Editing a minibinder against a DUF6634 family protein

The target is a DUF6634 family protein from Rhodobacterales, or possibly one domain of it.

Target sequence: MTSRSFELGISGPTSDDLKNAPTISPWIAIRDPEYGGAILVGMQTGHPTLRGPLISTSRLCGIDASRTWARTVSRWYRLNDPATADNLTERLGRKAAGLRARALEFSELQALIAEDLVREGLKDV

Starting binder: SRRERAARIMQRLIELAVAVFKRAGEDPEEAKKVLEEALAMLIQGKPDEEIYELVRKKAKNKKARKKLLKIVSFAIRIFRRVFEDSSESEDESQ

Co-folded model of the target and the binder:
């Protein structure tokens, strides 16, 4: 439920929530131009159903100010290293430049999540 | 701890409000102060209506007041869900 996911982004995870959550490292936040909002792209481990290491998440509903976790519509993620030119190019080749060109600054990411929370998370309040 | 969790939730609500007001082109500092007062009342266990009245009294314009009331309603629901859902056994000990 999207409204609940925005609430969870504010309440934050418990240690149990994060214990089994997949990890994304490296990660980069981009704006999803087709569906709106922000998503993460990066290399994951521990996802219960996704098989490949490279994923894009569903829409972000919350993110830790210290960048250690994120909440999407569907789940918690632990976050390790943000993408750099070196580590992203190493993993993604030519796609890295396109992703970096679309990268959100962290304050922009937080603002987009906040805007979505107001529009969709608070609509029933 | 319970106090630490409440503090983190308050901080995230304040950051939400700042981001919302900045994106709307509005001064976030007044909104931040009003929200801090409202959240302090919430932590003290004040009735919801007193918290809403603080916002109505202190928010200078209609747009700011509307945003703050929505954020406060959201905050009340989160605190109730996080803290009151687990309080039955603790309250019975008193």
């Amino acid at each position: 439920m999207t409204s609940r996911s925005f609430e969870l982004g504010i309440s934050g995870p418990t240690s149990d929530d994060l214990k089994n959550a997949p990890t994304i490292s490296p990660w980069i936040a981009i704006r999803d131009p087709e569906y709106g909002g922000a998503i993460l792209v990066g290399m994951q481990t521990g996802h219960p159903t996704l098989r490949g290491p490279l994923i894009s998440t569903s829409r972000l509903c919350g993110i830790d100010a210290s960048r250690t976790w994120a909440r999407t519509v569907s789940r918690w993620y632990r976050l390790n290293d943000p993408a750099t030119a070196d580590n992203l190019t190493e993993r993604l080749g030519r796609k890295a430049a396109g992703l970096r060109a679309r990268a959100l600054e962290f304050s922009e990411l937080q603002a987009l999540i906040a805007e979505d929370l107001v529009r969709e998370g608070l609509k029933d309040v | 701890s319970r106090r630490e969790r409440a503090a983190r939730i308050m901080q995230r609500l304040i950051e939400l409000a700042v981001a919302v007001f900045k994106r709307a082109g509005e001064d976030p500092e007044e909104a931040k102060k009003v929200l801090e007062e409202a959240l302090a009342m919430l932590i003290q266990g004040k009735p919801d209506e007193e918290i809403y009245e603080l916002v109505r009294k202190k928010a200078k314009n209609k747009k700011a007041r509307k945003k703050l009331l929505k954020i406060v309603s959201f905050a009340i629901r989160i605190f109730r869900r996080v803290f009151e859902d687990s309080s039955e056994s603790e309250d019975e000990s008193q």

Every structure and outcome here is a computed prediction, not a laboratory measurement.

Design 1. R12S changes a residue in binder helix 1 that rests against target I10 and hydrogen-bonds to its backbone. Against the reference (the best design so far, here the starting binder), the predicted outcome is a loss. S12 still touches I10 but drops the hydrogen bond, probably for lack of reach.

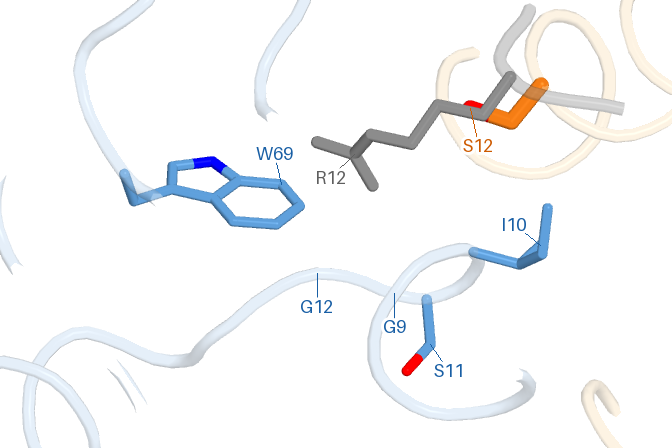
R12S near target G9, I10, S11, G12 and W69, with the old side chain gray, the new one orange and target residues blue. These views use one predicted model apiece and draw its polar contacts as dashes; the discussion ignores those that don't recur across predictions.

Design 2. E15W replaces a helix 1 glutamate that has no consistent target contact. With this edit, predicted binding is much poorer. The model cannot place the binder confidently, so contacts offer no explanation, though a bulky indole may simply not fit here.

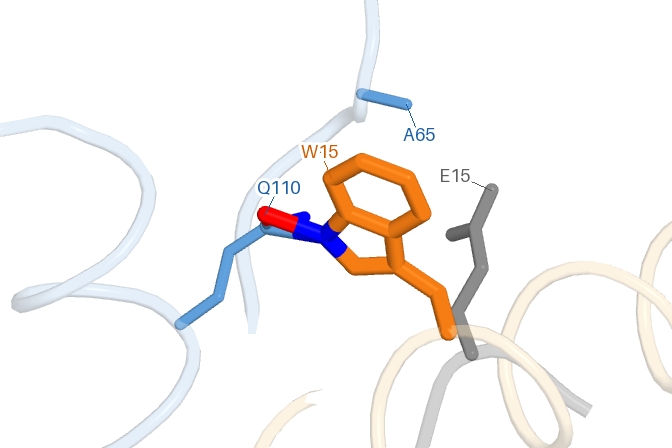
E15W with target A65 and Q110.

Design 3. L13S swaps out a helix 1 leucine that lies against target I10. Once it is introduced, the design becomes a weaker predicted binder. S13 only grazes I10, and binder R81 loses its packing against target R4. Reduced hydrophobic contact may contribute in this background.

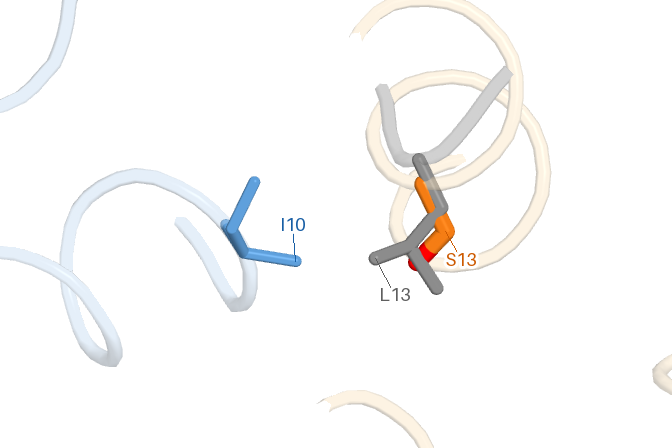
L13S with target I10.

Design 4. R77F edits binder helix 4, where R77 lies along target E7 and forms a salt bridge with it. The predicted result against the reference is a large loss. F77 still touches E7, but a phenyl ring cannot pair with a carboxylate, which likely accounts for the drop.

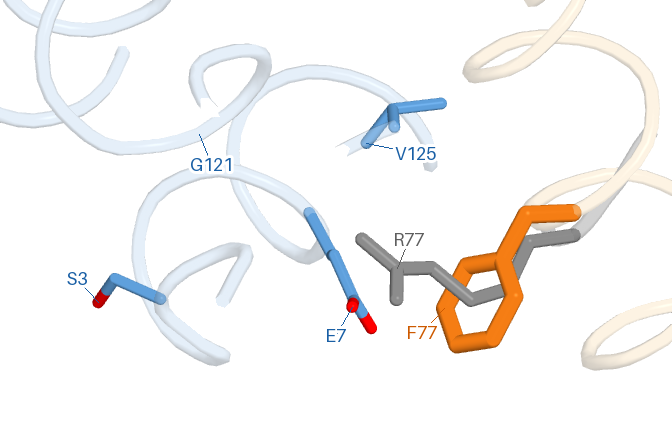
R77F with target S3, E7, G121 and V125.

Design 5. R12N returns to the arginine that contacts target I10 and bonds to its backbone. If this edit is made, binding is likely to be poorer. N12 keeps both interactions, and binder F74 picks up target F6, so the contacts don't explain the loss. Since serine also falls short, arginine's length or charge may matter beyond the hydrogen bond.

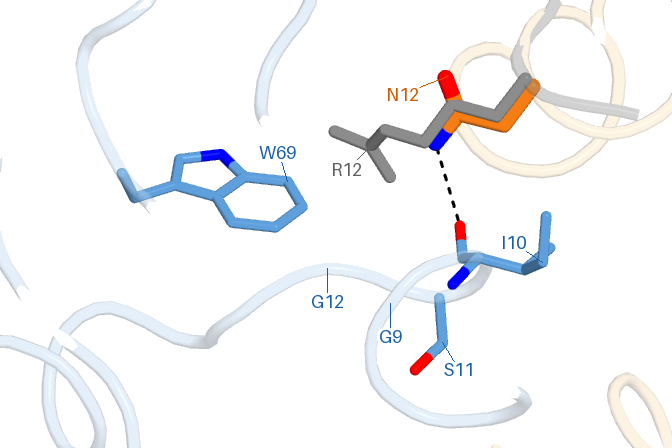
R12N with target G9, I10, S11, G12 and W69.

Design 6. K70I replaces a helix 4 lysine that only brushes target L122 and V125. The edit gives a tighter predicted binder, which becomes the reference. I70 nestles against V118, G121 and L122, and this nonpolar stretch of the target's C-terminal helix plausibly suits isoleucine better than a charged side chain. Binder K66 now reaches L122, F74 trades L122 for F6, and R5 loses its hydrogen bond to the backbone of target G12.

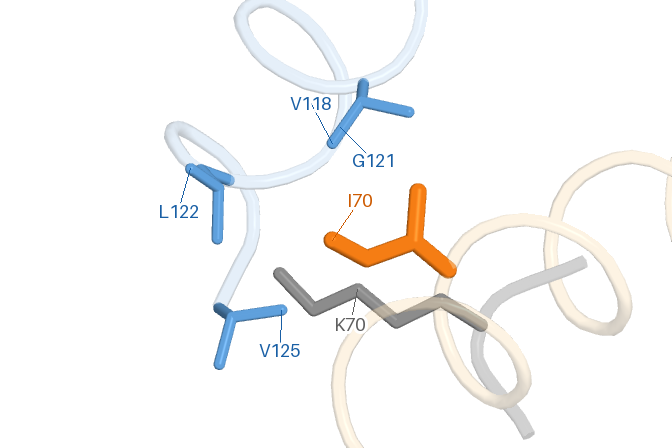
K70I with target V118, G121, L122 and V125.

Design 7. E92Q removes a charge in binder helix 5, at a residue with no lasting target contact. Compared with the reference, the predicted outcome is a wash. Q92 doesn't engage the target either, so the change probably goes unfelt at the interface.

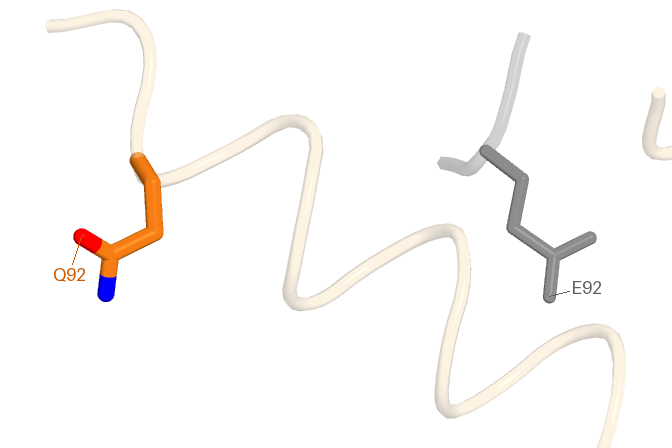
E92Q, with the old binder overlaid on the new pose and no target residue near enough to draw.

Design 8. R23L changes a helix 1 arginine that touches target A111 and E115, forms a salt bridge with E115, and sits near the like-charged R31. With leucine here, binding is expected to be poorer. L23 keeps the packing and removes the possible repulsion, but it offers E115 no polar partner, which may be the greater cost.

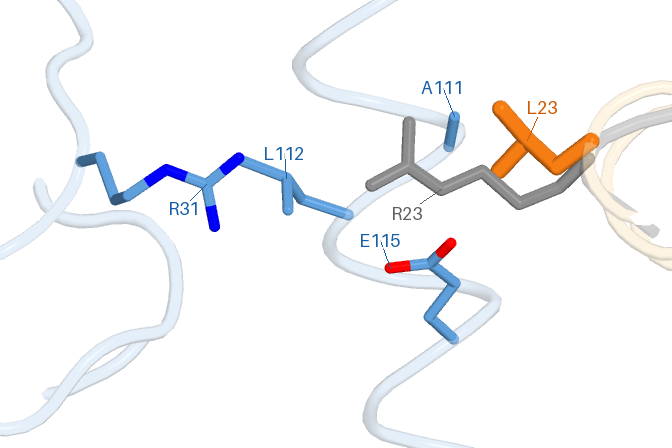
R23L with target R31, A111, L112 and E115.

Design 9. E92R reverses the charge of the helix 5 glutamate, which has no steady partner on the target. The design is predicted to bind neither more tightly nor more weakly. R92 also finds no partner, suggesting that charge matters little here.

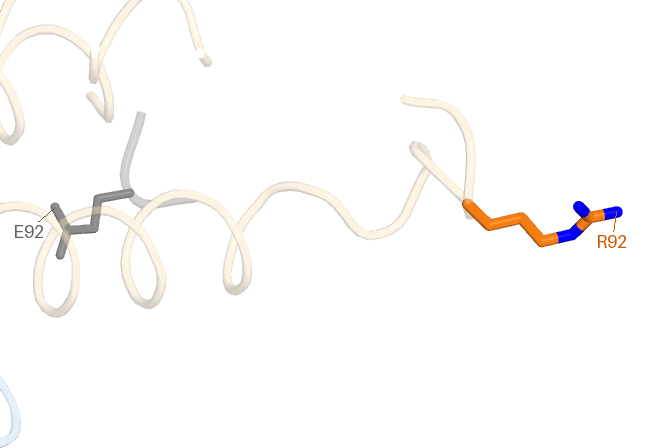
E92R, with the old binder overlaid on the new pose and no target residue in range.

Design 10. R81I replaces a helix 4 arginine that forms a salt bridge with target E7 and lies against target R4 despite their shared charge. The predicted outcome relative to the reference is a large loss. No reliable pose emerges, so new contacts can't be read. Presumably the pairing with E7 is worth more than any relief from repulsion by R4.

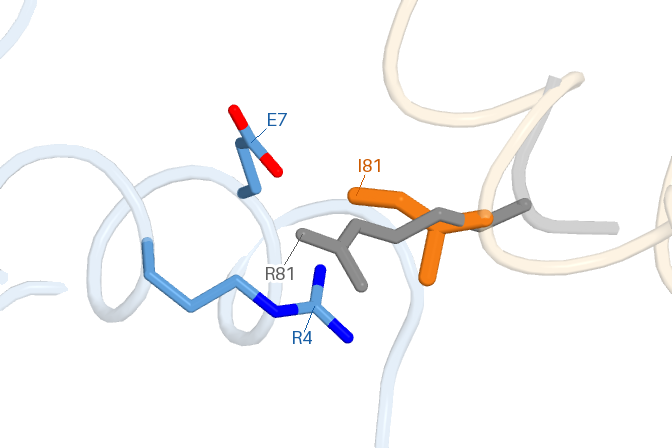
R81I with target R4 and E7, the variant overlaid on the earlier design's pose.

Design 11. R77H puts histidine in place of the other arginine that touches and pairs with target E7. If this edit is made, binding is likely to be far poorer. The binder adopts a different pose, with H77 against target A111 and A114. Histidine is shorter and mostly neutral, so, like phenylalanine, it probably cannot replace the salt bridge.

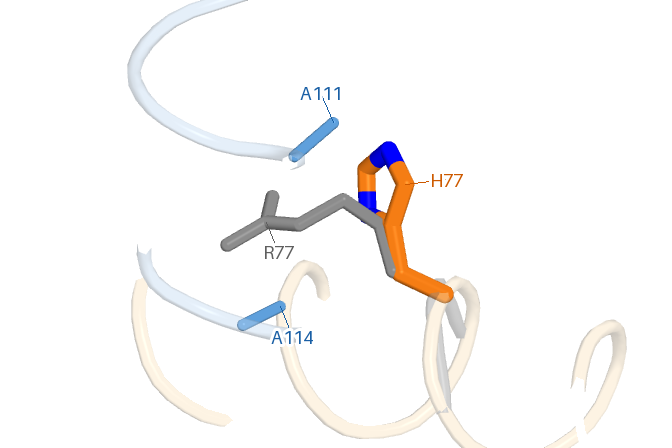
R77H with target A111 and A114, the old binder overlaid on the new pose.

Design 12. I78V trims one carbon from a helix 4 residue that contacts target E7 and I10. Once it is introduced, predicted binding is tighter, and this design becomes the reference, carrying K70I with it. V78 keeps those contacts and also touches S11, while binder A19 now meets target Q110 and A111. The smaller side chain may let the binder settle more snugly.

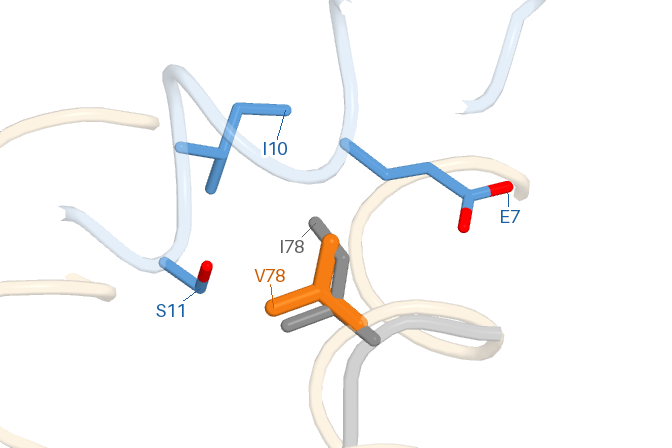
I78V with target E7, I10 and S11.

Design 13. L13S comes up again, now alongside I70 and V78, with L13 still lying against target I10. Against this reference, the predicted outcome is a wash. S13 again only skims I10. Binder I9 loses target S11 and F74 loses I10, while I71 gains V118. The contacts don't clearly explain the difference from design 3, but the need for leucine seems to depend on the rest of the interface.

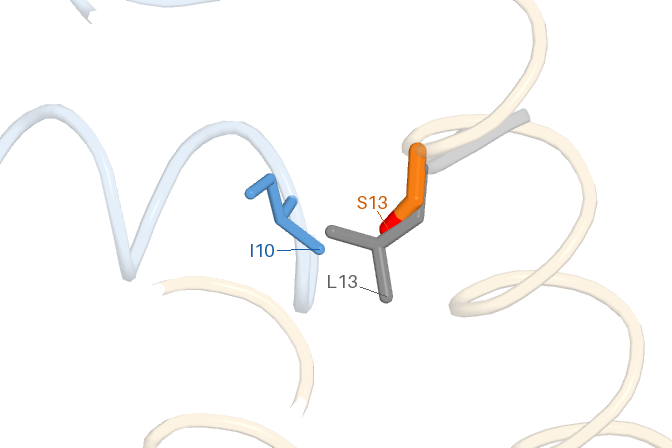
L13S with target I10.

Design 14. R23K keeps a positive charge where arginine touches target A111, pairs with E115 and sits near R31. With this edit, predicted binding is comparable, and R23 stays. K23 holds the packing and remains near R31 but shows no salt bridge, so that bond appears dispensable here, at least with a polar replacement.

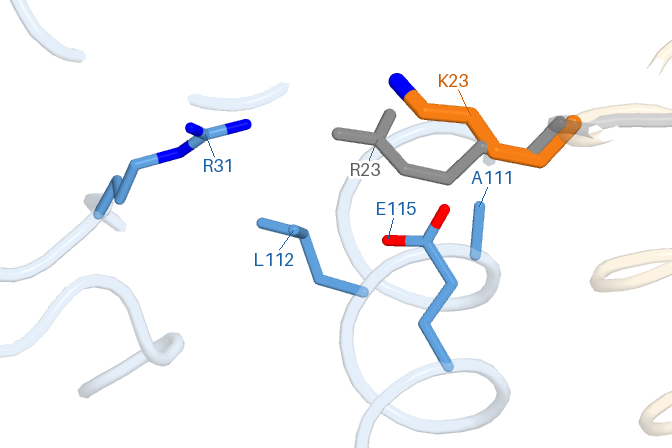
R23K with target R31, A111, L112 and E115.

Design 15. I9M changes a helix 1 isoleucine that rests on target S11. The design comes out as neither a tighter nor a weaker predicted binder, and I9 stays. M9 reaches I10 as well as S11, and binder E15 gains a hydrogen bond to target Q110. Either nonpolar side chain seems adequate, and the added contacts bring no clear benefit.

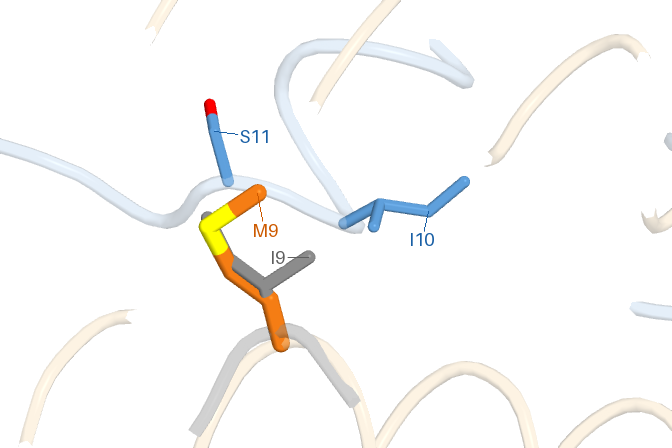
I9M with target I10 and S11.

Design 16. L16F enlarges a helix 1 leucine that spans target I10 and A114. The predicted outcome against the reference is a loss. F16 adds target I113 and L117, and binder I9 gains I10, but binder V20 loses A114. The ring may be too bulky, gaining contacts for itself while disturbing the neighboring fit.

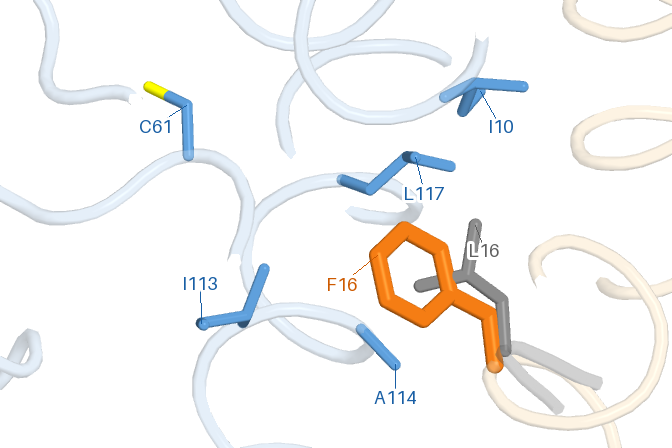
L16F with target I10, C61, I113, A114 and L117.

Design 17. I51V shortens a residue in binder helix 3 that makes no regular target contact. If this edit is made, binding is likely to be comparable, so the reference stands. V51 stays off the interface too, and the binder apparently tolerates the small change.

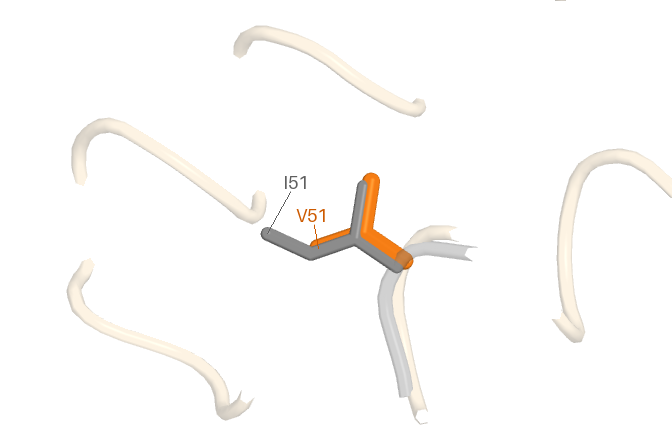
I51V, with no target residue close enough to show.

Design 18. R23H replaces the arginine that lies against target A111 and forms a salt bridge with E115, near R31. Predicted binding is neither tighter nor weaker, and the edit is not kept. H23 retains the packing and hydrogen-bonds to E115, although binder L16 loses target I10 and A19 loses Q110 and A111. Taken with lysine and leucine, this suggests that polarity matters more than a salt bridge, though leucine was tested on an earlier reference.

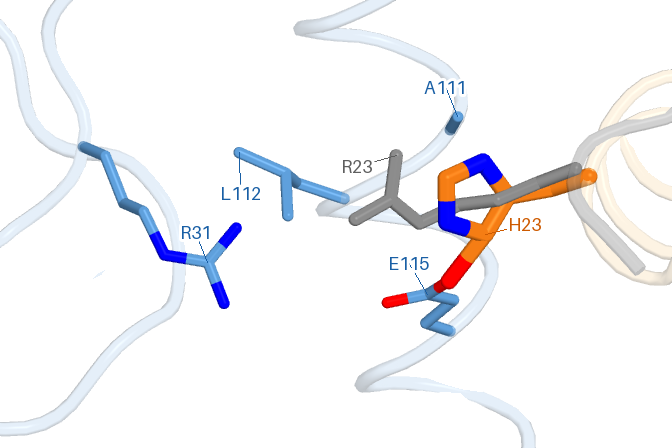
R23H with target R31, A111, L112 and E115.

The best overall is design 12, which carries K70I and I78V. It is predicted to bind far better than the starting binder, and its interface is modelled with confidence.

Final sequence: SRRERAARIMQRLIELAVAVFKRAGEDPEEAKKVLEEALAMLIQGKPDEEIYELVRKKAKNKKARKKLLIIVSFAIRVFRRVFEDSSESEDESQ

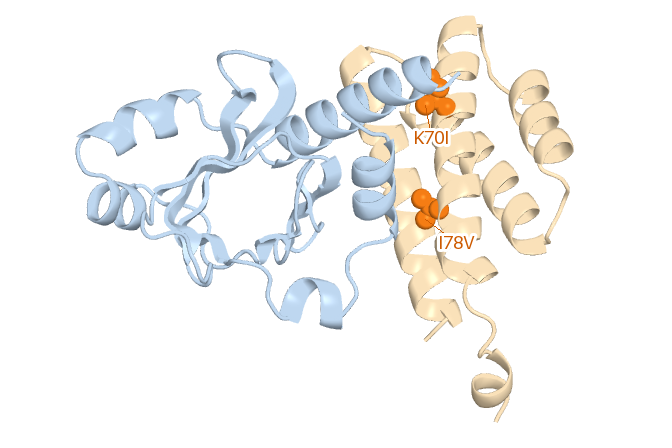
The final complex, with the target pale blue, the binder pale orange and the side chains that differ from the start as orange spheres.

The predictions favor a binder that lays helices 1 and 4 across the target's N-terminal and C-terminal helices. On helix 4, they favor arginines at 77 and 81, both paired with target E7, since every replacement tried causes a large predicted loss. They also favor a nonpolar isoleucine at 70 against target V118, G121 and L122, and a compact valine at 78 against E7, I10 and S11. Binder F74, never edited, spreads over target S3, F6, E7, I10, L117 and G121.

On helix 1, the predictions favor arginine at 12, bonded to the backbone of target I10 and S11, and leucine at 16 between I10 and A114. Position 23 does best with a polar or basic side chain facing target E115. Position 9 accepts isoleucine or methionine, and leucine is the safer choice at 13, while the edits at 51 and 92 make little difference.

What the predictions disfavor is leaving E7 without either arginine, shortening R12, putting leucine beside E115 at position 23, or adding aromatic bulk at 15 or 16.